# Editing a minibinder against Shewanella SseE

The binder covered a stretch of β-sheet and neighbouring loops on SseE, a secretion system effector from Shewanella. This surface mixed aromatic and aliphatic side chains with charged ones.

Target sequence: MDPVTLYLAKQGIEVSSAYFESSQFEWGKSWDTQHWSLVYRVDDNTLTICDFSSKGNNTGISSAVSQLVEQLKLIRHRVPEIKQIRGMVIHDACLPALGLARKALQNVLIKQGAKEVHQADGTWLVY

Starting binder, 65 residues: DPAEELLKSARSYLKYYHVLEVLAQQPHRGEAERLKRALRRGPPEEALAAMEDLRELIRRVEEAR

The two are predicted to dock like this:
């Protein structure tokens, strides 16, 4: 059990395995709340945000993003094994409403001190 | 229309990309890296084919377990 999943369990939050389609291949942990859905993965000291979507329409995006950022700040502070949190920069070409939620998250993370890191596989926001 | 199918799969694109990141941490790194490039930079037909190739790679990984 990774240290983030253990931390969440101690807070009374149960996460499930995120499986690829109908397979048994686990690609992350799924954390589902009334405001958003998150798939994350912990590798060594890095928490990777693999997928994020807000629940509800575009007018609720700010609340969902704020709640997630608050939780990420708590994890960064209270889970000493986590030295960085990262997420892939999302291009908004396909679904504007989905892109808005992810852009809002990116903007909040940058204001909270996240930095863009350019790698061969793309651009990441690191916190 | 392959382009429309890819656009409808935009959310699946990020999911497929991060599934391939997990696979790249295992003995399938070469195949995973090729599929990531096809998803990221390939024409729509190659990106859609890479999504099907990912399903096949997962099936092989599970059969080996």
């Amino acid at each position: 059990m990774d240290p983030v999943t253990l931390y969440l369990a101690k807070q009374g939050i149960e996460v499930s395995s995120a499986y690829f389609e109908s397979s048994q291949f686990e690609w992350g942990k799924s954390w589902d709340t009334q405001h958003w859905s998150l798939v994350y993965r912990v590798d060594d000291n890095t928490l990777t945000i693999c997928d994020f979507s807000s629940k509800g329409n575009n007018t609720g995006i700010s609340s969902a993003v704020s709640q997630l950022v608050e939780q990420l700040k708590l994890i960064r502070h209270r889970v000493p094994e986590i030295k960085q949190i990262r997420g892939m920069v999302i291009h908004d070409a396909c679904l504007p409403a989905l892109g808005l939620a992810r852009k809002a998250l990116q903007n909040v993370l940058i204001k909270q001190g996240a930095k863009e890191v350019h790698q061969a596989d793309g651009t990441w926001l690191v916190y | 229309d392959p382009a429309e199918e890819l656009l409808k799969s935009a959310r699946s694109y990020l999911k497929y990309y991060h599934v391939l990141e997990v696979l790249a941490q295992q003995p399938h790194r070469g195949e995973a890296e090729r599929l990531k490039r096809a998803l990221r930079r390939g024409p729509p037909e190659e990106a859609l084919a890479a999504m099907e190739d990912l399903r096949e790679l997962i099936r092989r990984v599970e059969e080996a377990r």

All structures and binding effects here were computed, not measured at the bench. Each mutant was built on, and compared with, the best design up to then, the current lead. Target residues are labelled as such; all others are the binder's.

## L7F and Y16F

In helix 1, L7 had no stable contact, while Y16 lay against target F20 and hydrogen-bonded to target E21. Seemingly, this mutant's predicted affinity was higher than the starting design's, and both edits were kept.

F7 reached target P96, and F16 still touched target F20, though its hydrogen bond was gone, as was R11's to target S53. Aromatic rings stack well on proline, which may have helped, but neither edit was tested alone.

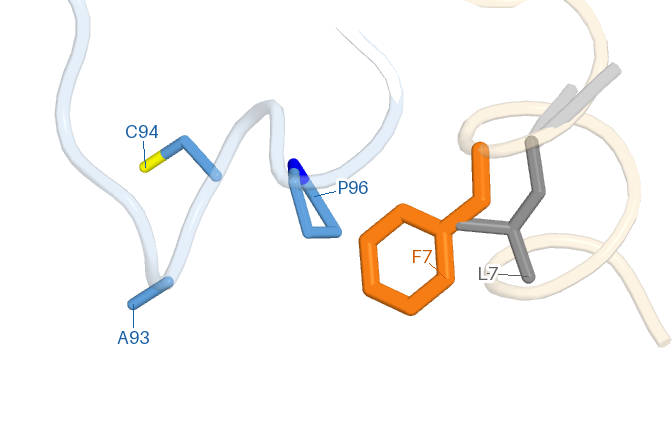
L7F beside target A93, C94 and P96, with the old side chain gray, the new one orange and target residues blue. Each close-up shows one of several predicted models, with close polar atoms joined by dashes; some don't hold up in repeat predictions, and the text doesn't count them.

## Y13F and V19T

Also in helix 1, Y13 touched target L95, and V19 met target F20, F25 and W27. The predictions marked this as probably a better binder, so both edits joined the lead.

F13 added target M88, T19 let go of target W27, and L14 gained target D51. Dropping a hydroxyl may have suited the greasy surroundings of position 13, although credit belonged to the pair.

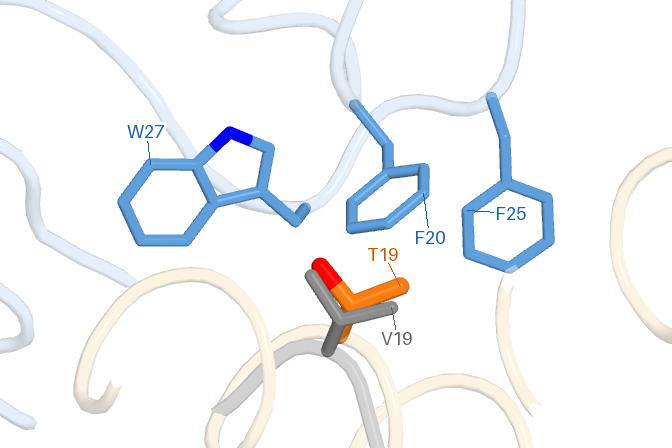
V19T with target F20, F25 and W27.

## H18N and L23T

H18, in helix 1, nestled against target W27, C50 and W124, with a backbone hydrogen bond to target R41. L23, further along, touched target F25. Against the current lead, the mutant was predicted to be far worse.

It could not be placed reliably on the target. Both replacements were small and polar, so lost packing was a plausible cause.

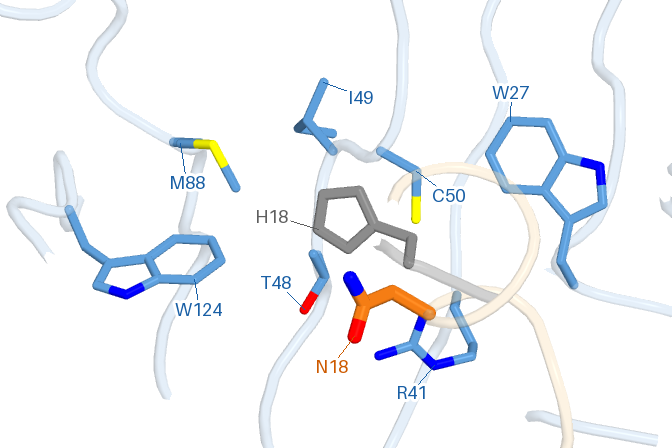
H18N overlaid on the earlier pose, with target W27, C50 and W124.

## F7L and H18Q

F7 rested on target P96 and A97, and H18 on target W27, C50 and W124. This mutant was modelled as a weaker binder than the current lead.

L7 kept only target A97. Q18 hydrogen-bonded to target R41 but lost target W124, and Y17 lost that tryptophan too, plus its hydrogen bond to target D121. Either missing ring could have been responsible.

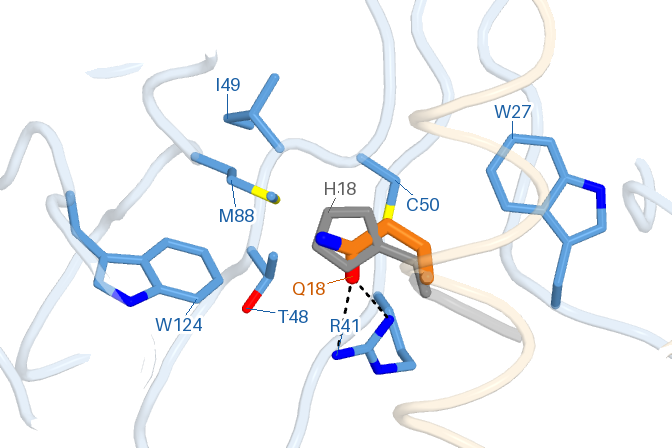
H18Q with target W27, R41, C50 and W124.

## L23H and L54M

L23 covered target F25, while L54, in helix 3, touched target F20. These edits were expected to weaken binding severely.

No dependable complex emerged. Polar histidine may have been a poor partner for the phenylalanine, though the more flexible methionine could also have contributed.

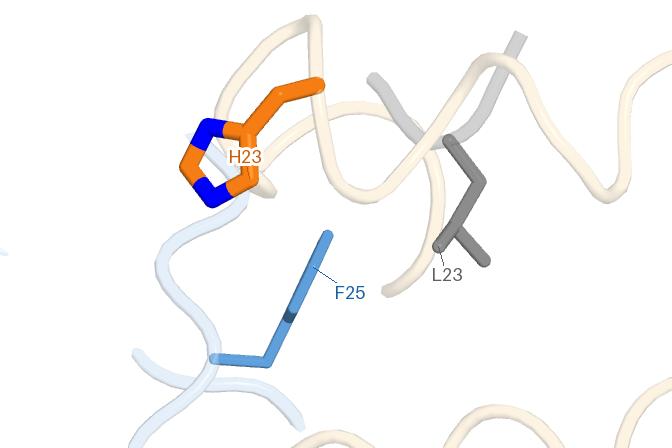
L23H overlaid on the earlier pose, beside target F25.

## R40H

From helix 2, R40 lay along target M88, D121 and G122 and hydrogen-bonded to the backbone of target D121 and T123. The mutant's computed affinity was lower than the current lead's.

H40 only grazed target D121 and G122. New backbone hydrogen bonds, from Y17 to target D121 and R41 to target A120, did not compensate. This single edit suggested that arginine's reach and hydrogen-bond donors mattered.

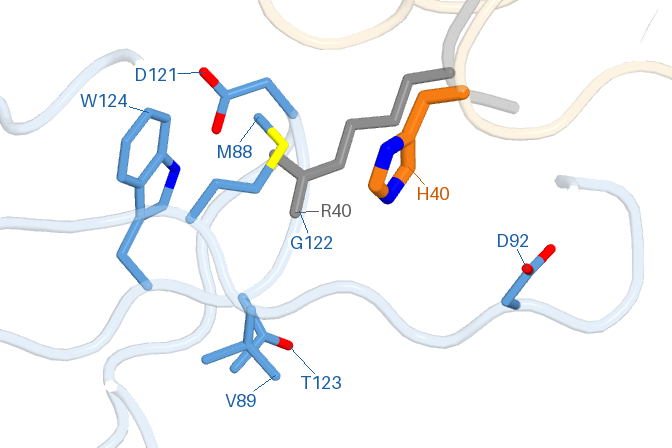
R40H with target M88, D121, G122 and T123.

## K15M

K15, in helix 1, lay against target F20 and W27. The mutant was predicted to be a better binder and became the current lead.

M15 kept both aromatic partners and added target E21. Methionine probably supplied the same flexible packing as lysine without holding a charge against the rings.

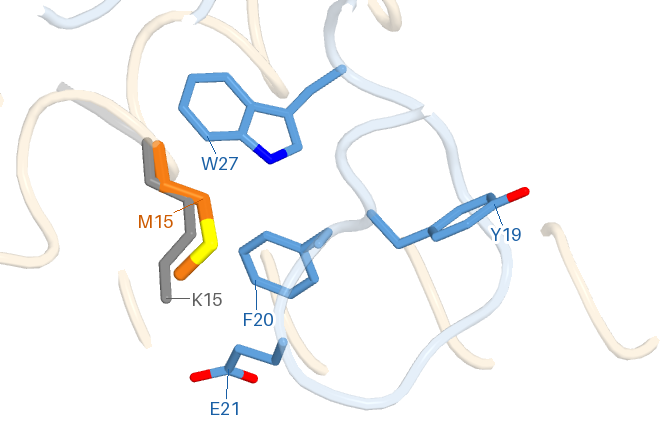
K15M with target Y19, F20, E21 and W27.

## L14N

L14, in helix 1, touched target D51, M88 and I90. Predicted binding came out about equal to the current lead's, and the edit was not kept.

N14 gave up target M88 and I90 but hydrogen-bonded to target D51 and the backbone of target C50. K36 also gained a salt bridge to target D121. Polar contacts apparently made up for the lost hydrophobic ones.

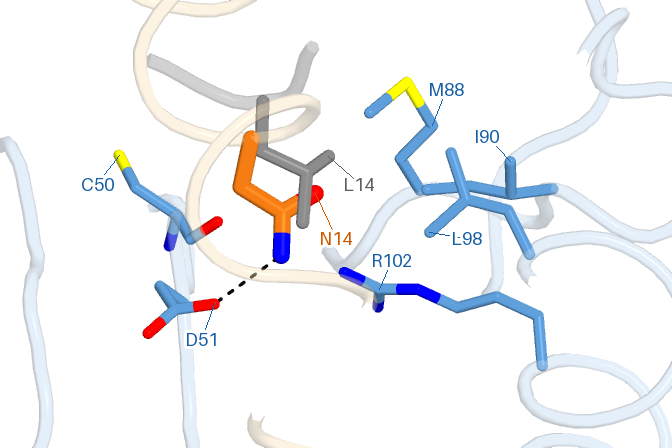
L14N with target C50, D51, M88 and I90.

## H18I and Q25D

H18 met target W27, C50 and W124, and Q25, in the loop after helix 1, hydrogen-bonded to target D43. This mutant was a far weaker binder in the modelling.

I18 missed target W124, D25 had no lasting partner, and F7, F13 and E21 shed contacts. Aspartate was probably repelled by target D43, and isoleucine may have been a poor substitute for a flat ring.

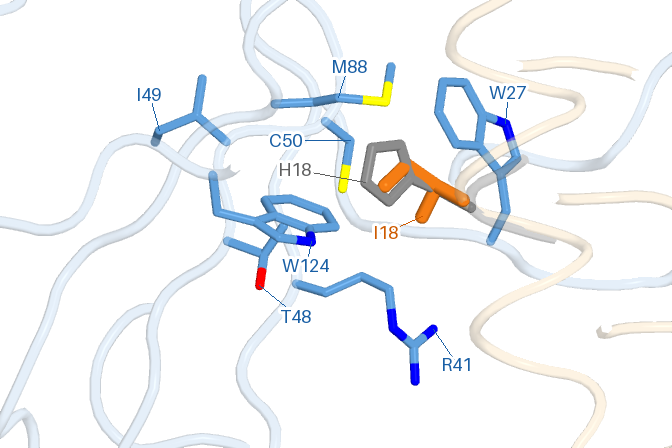
H18I with target W27, C50 and W124.

## M15F and R55K

M15 touched target F20, E21 and W27. R55, in helix 3, lay against target F20 and salt-bridged to target E21. The pair was expected to weaken binding sharply.

The binding position became uncertain. A rigid ring may have crowded position 15, or lysine may have failed to reproduce arginine's broad contact.

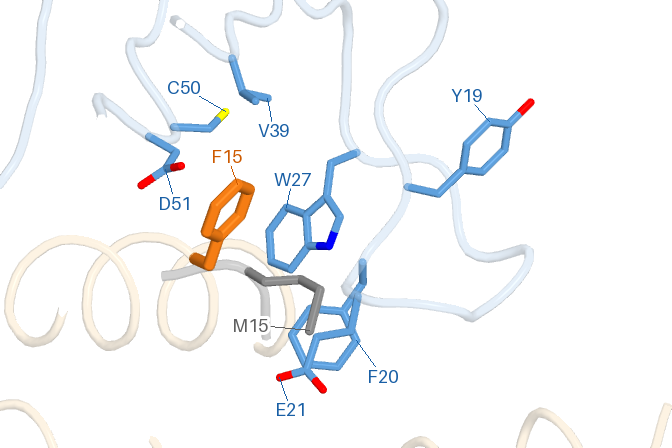
M15F with target Y19, F20, E21 and W27.

## H18D and E21W

H18 sat against target W27, C50 and W124. The binder's E21, in helix 1, touched target W124 and salt-bridged to target R86, though close to the like charge of target D121. Predicted affinity fell far below the current lead's.

No trustworthy pose was found. Putting a charge among aromatics and replacing a salt bridge with bulk were both plausible causes.

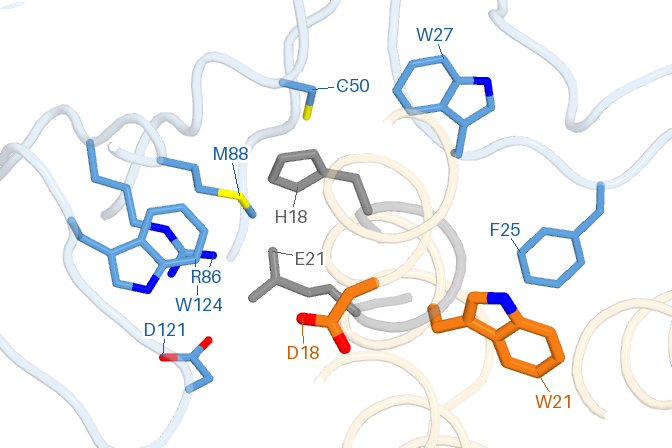
H18D and E21W overlaid on the earlier pose, with target W27, C50, R86, D121 and W124.

## L14R and R40E

L14 touched target D51, M88 and I90, while R40 hydrogen-bonded to the backbone of target V89, D121 and T123. The calculations rated this a much worse binder.

R14 formed a salt bridge with target D51, but E40 merely brushed target C94 and D121. Glutamate cannot donate arginine's hydrogen bonds and would repel the aspartate. Given R40H, I suspected position 40, without ruling out L14R.

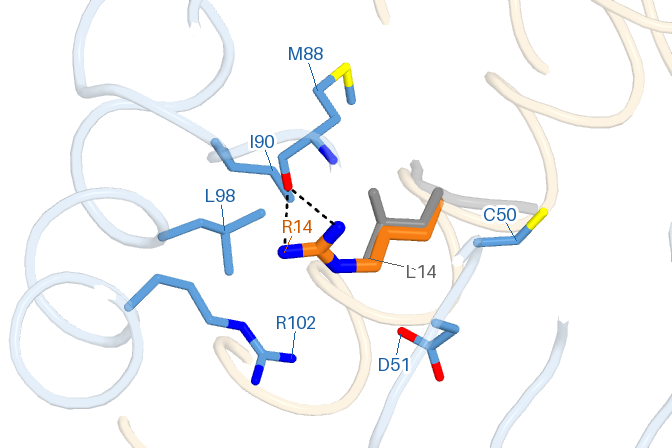
L14R with target C50, D51, M88 and I90.

## F13L and E21L

F13 covered target M88, I90 and L95, and the binder's E21 paired with target R86. Relative to the current lead, predicted binding was worse.

L13 only skimmed target C94. L21 touched target D121 and W124 but could form no salt bridge, and Y17 lost both those partners. Removing the like-charge pairing evidently did not offset the combined losses.

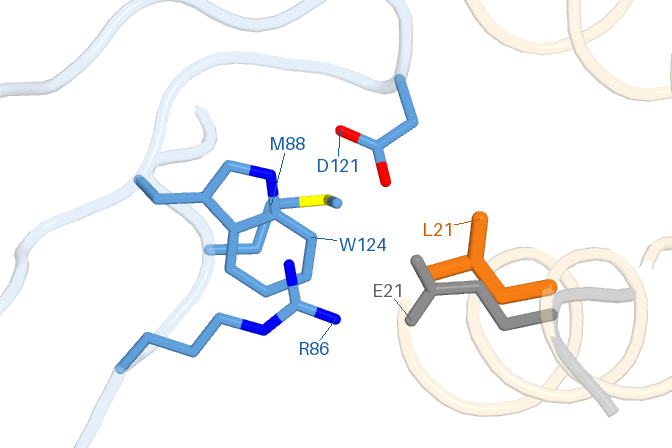
E21L with target R86, M88, D121 and W124.

## Y17R and R55L

Y17, in helix 1, touched target M88, D121 and W124 and hydrogen-bonded to that aspartate. R55 salt-bridged to target E21. The mutant was computed to bind far more weakly than the current lead.

It had no credible docked arrangement. Losing an aromatic ring and a salt bridge together may have loosened two separate parts of the interface.

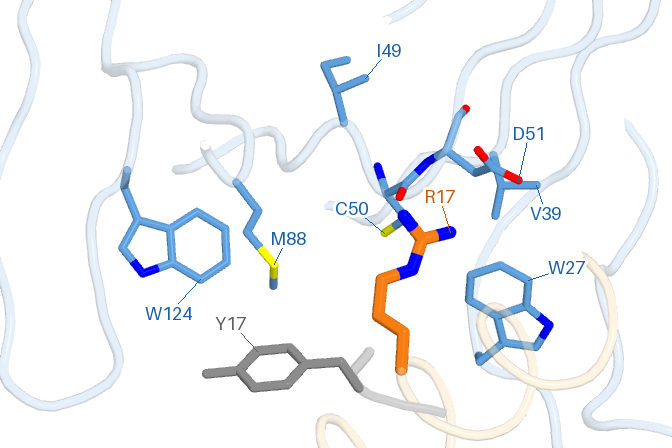
Y17R overlaid on the earlier pose, with target W27, D51, M88 and W124.

## L23H and R65H

L23 rested on target F25, while the terminal R65 only just reached target Q24 and F25. These edits were expected to weaken binding greatly.

The complex could not be modelled with confidence. Since R65 made so little contact and the other L23H mutant fared similarly, losing the leucine was the likelier cause.

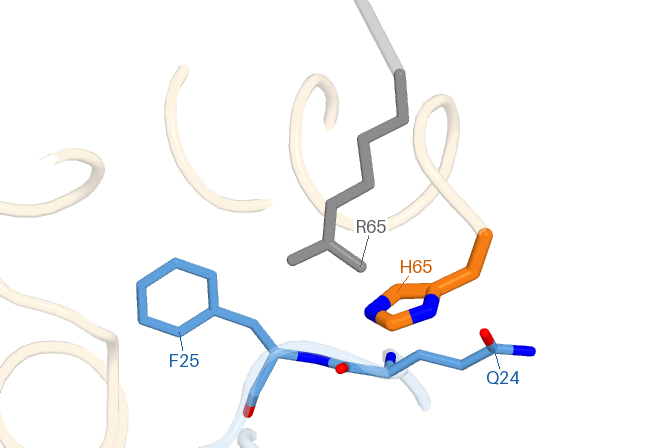
R65H overlaid on the earlier pose, with target Q24 and F25.

## L14H and R55F

L14 contacted target D51, M88 and I90, and R55 contacted target F20 and E21. The predicted affinity was lower than the current lead's.

H14 kept leucine's partners and added hydrogen bonds to target C50 and D51. F55 kept its packing but lost the salt bridge. Since position 14 had tolerated asparagine, the missing charge was a reasonable suspect, although F7 and Y17 also lost contacts.

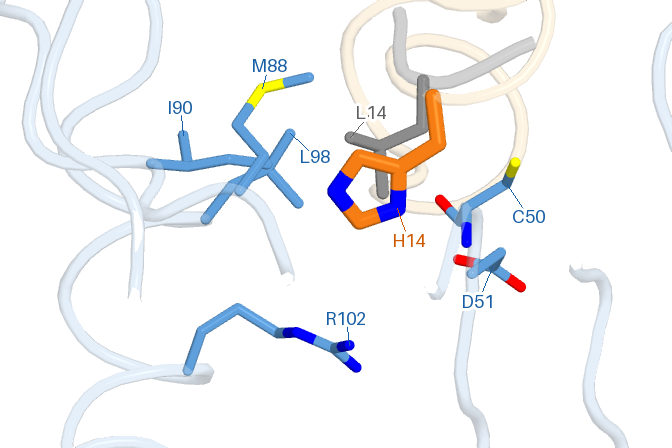
L14H with target C50, D51, M88 and I90.

## Y17R and R55K

Y17 lay against target M88, D121 and W124, and R55 paired with target E21. This was predicted to be a much worse binder.

The binder shifted, and neither new residue held a contact. F7 left target P96, F13 left target M88, and E21 lost its salt bridge to target R86. Keeping a positive charge at 55 did not rescue Y17R, but the edits' separate effects remained unresolved.

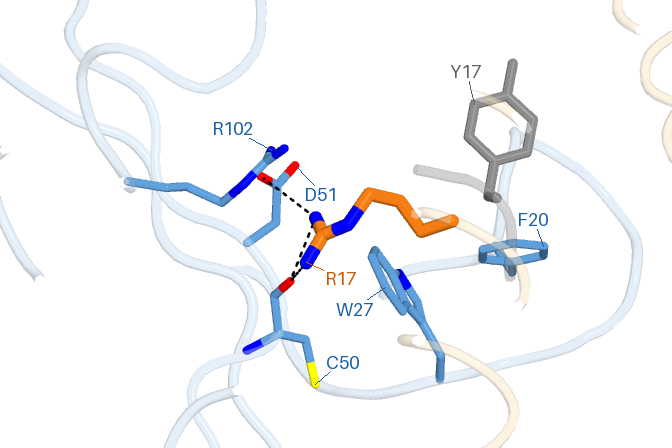
Y17R, with the old binder laid onto the new pose, near target F20, W27, C50, D51 and R102.

## What this target wants from a binder

The best design carried L7F, Y13F, K15M, Y16F and V19T. It was predicted to bind far better than the starting design, with a confidently modelled interface.

Final sequence: DPAEELFKSARSFLMFYHTLEVLAQQPHRGEAERLKRALRRGPPEEALAAMEDLRELIRRVEEAR

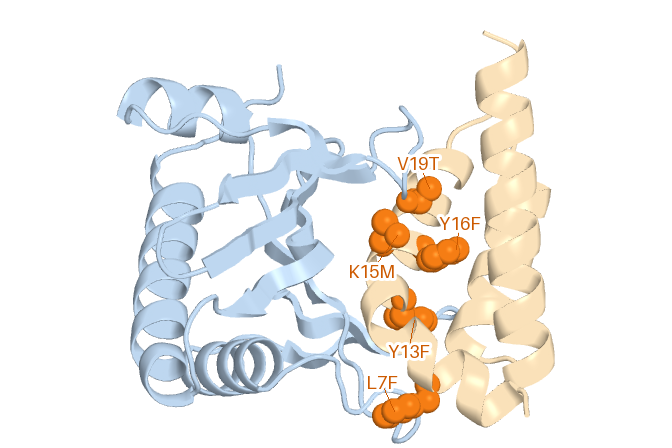
The final complex, with the target pale blue, the binder pale orange and changed side chains as orange spheres.

The predictions favored a largely hydrophobic face on helix 1: phenylalanine at 7 for target P96 and at 13 for target M88, I90 and L95, methionine at 15 for target F20 and W27, and leucine at 23 for target F25. F16 and T19, supported by L54, I58 and V61, completed the cover over target F20 and F25. In the centre, they favored the rings of Y17 and H18 against target W124. Position 14 accepted either leucine or asparagine.

The favored polar contacts were R40 to the target backbone around D121, E21 to target R86, Q25 to target D43, and R55 to target E21. The predictions argued against replacing Y17, H18 or either of those arginines, putting polar residues at 23, or placing acids at 25 or 40. Of these cautions, only the one about replacing R40 was backed by a single edit; the rest came from pairs.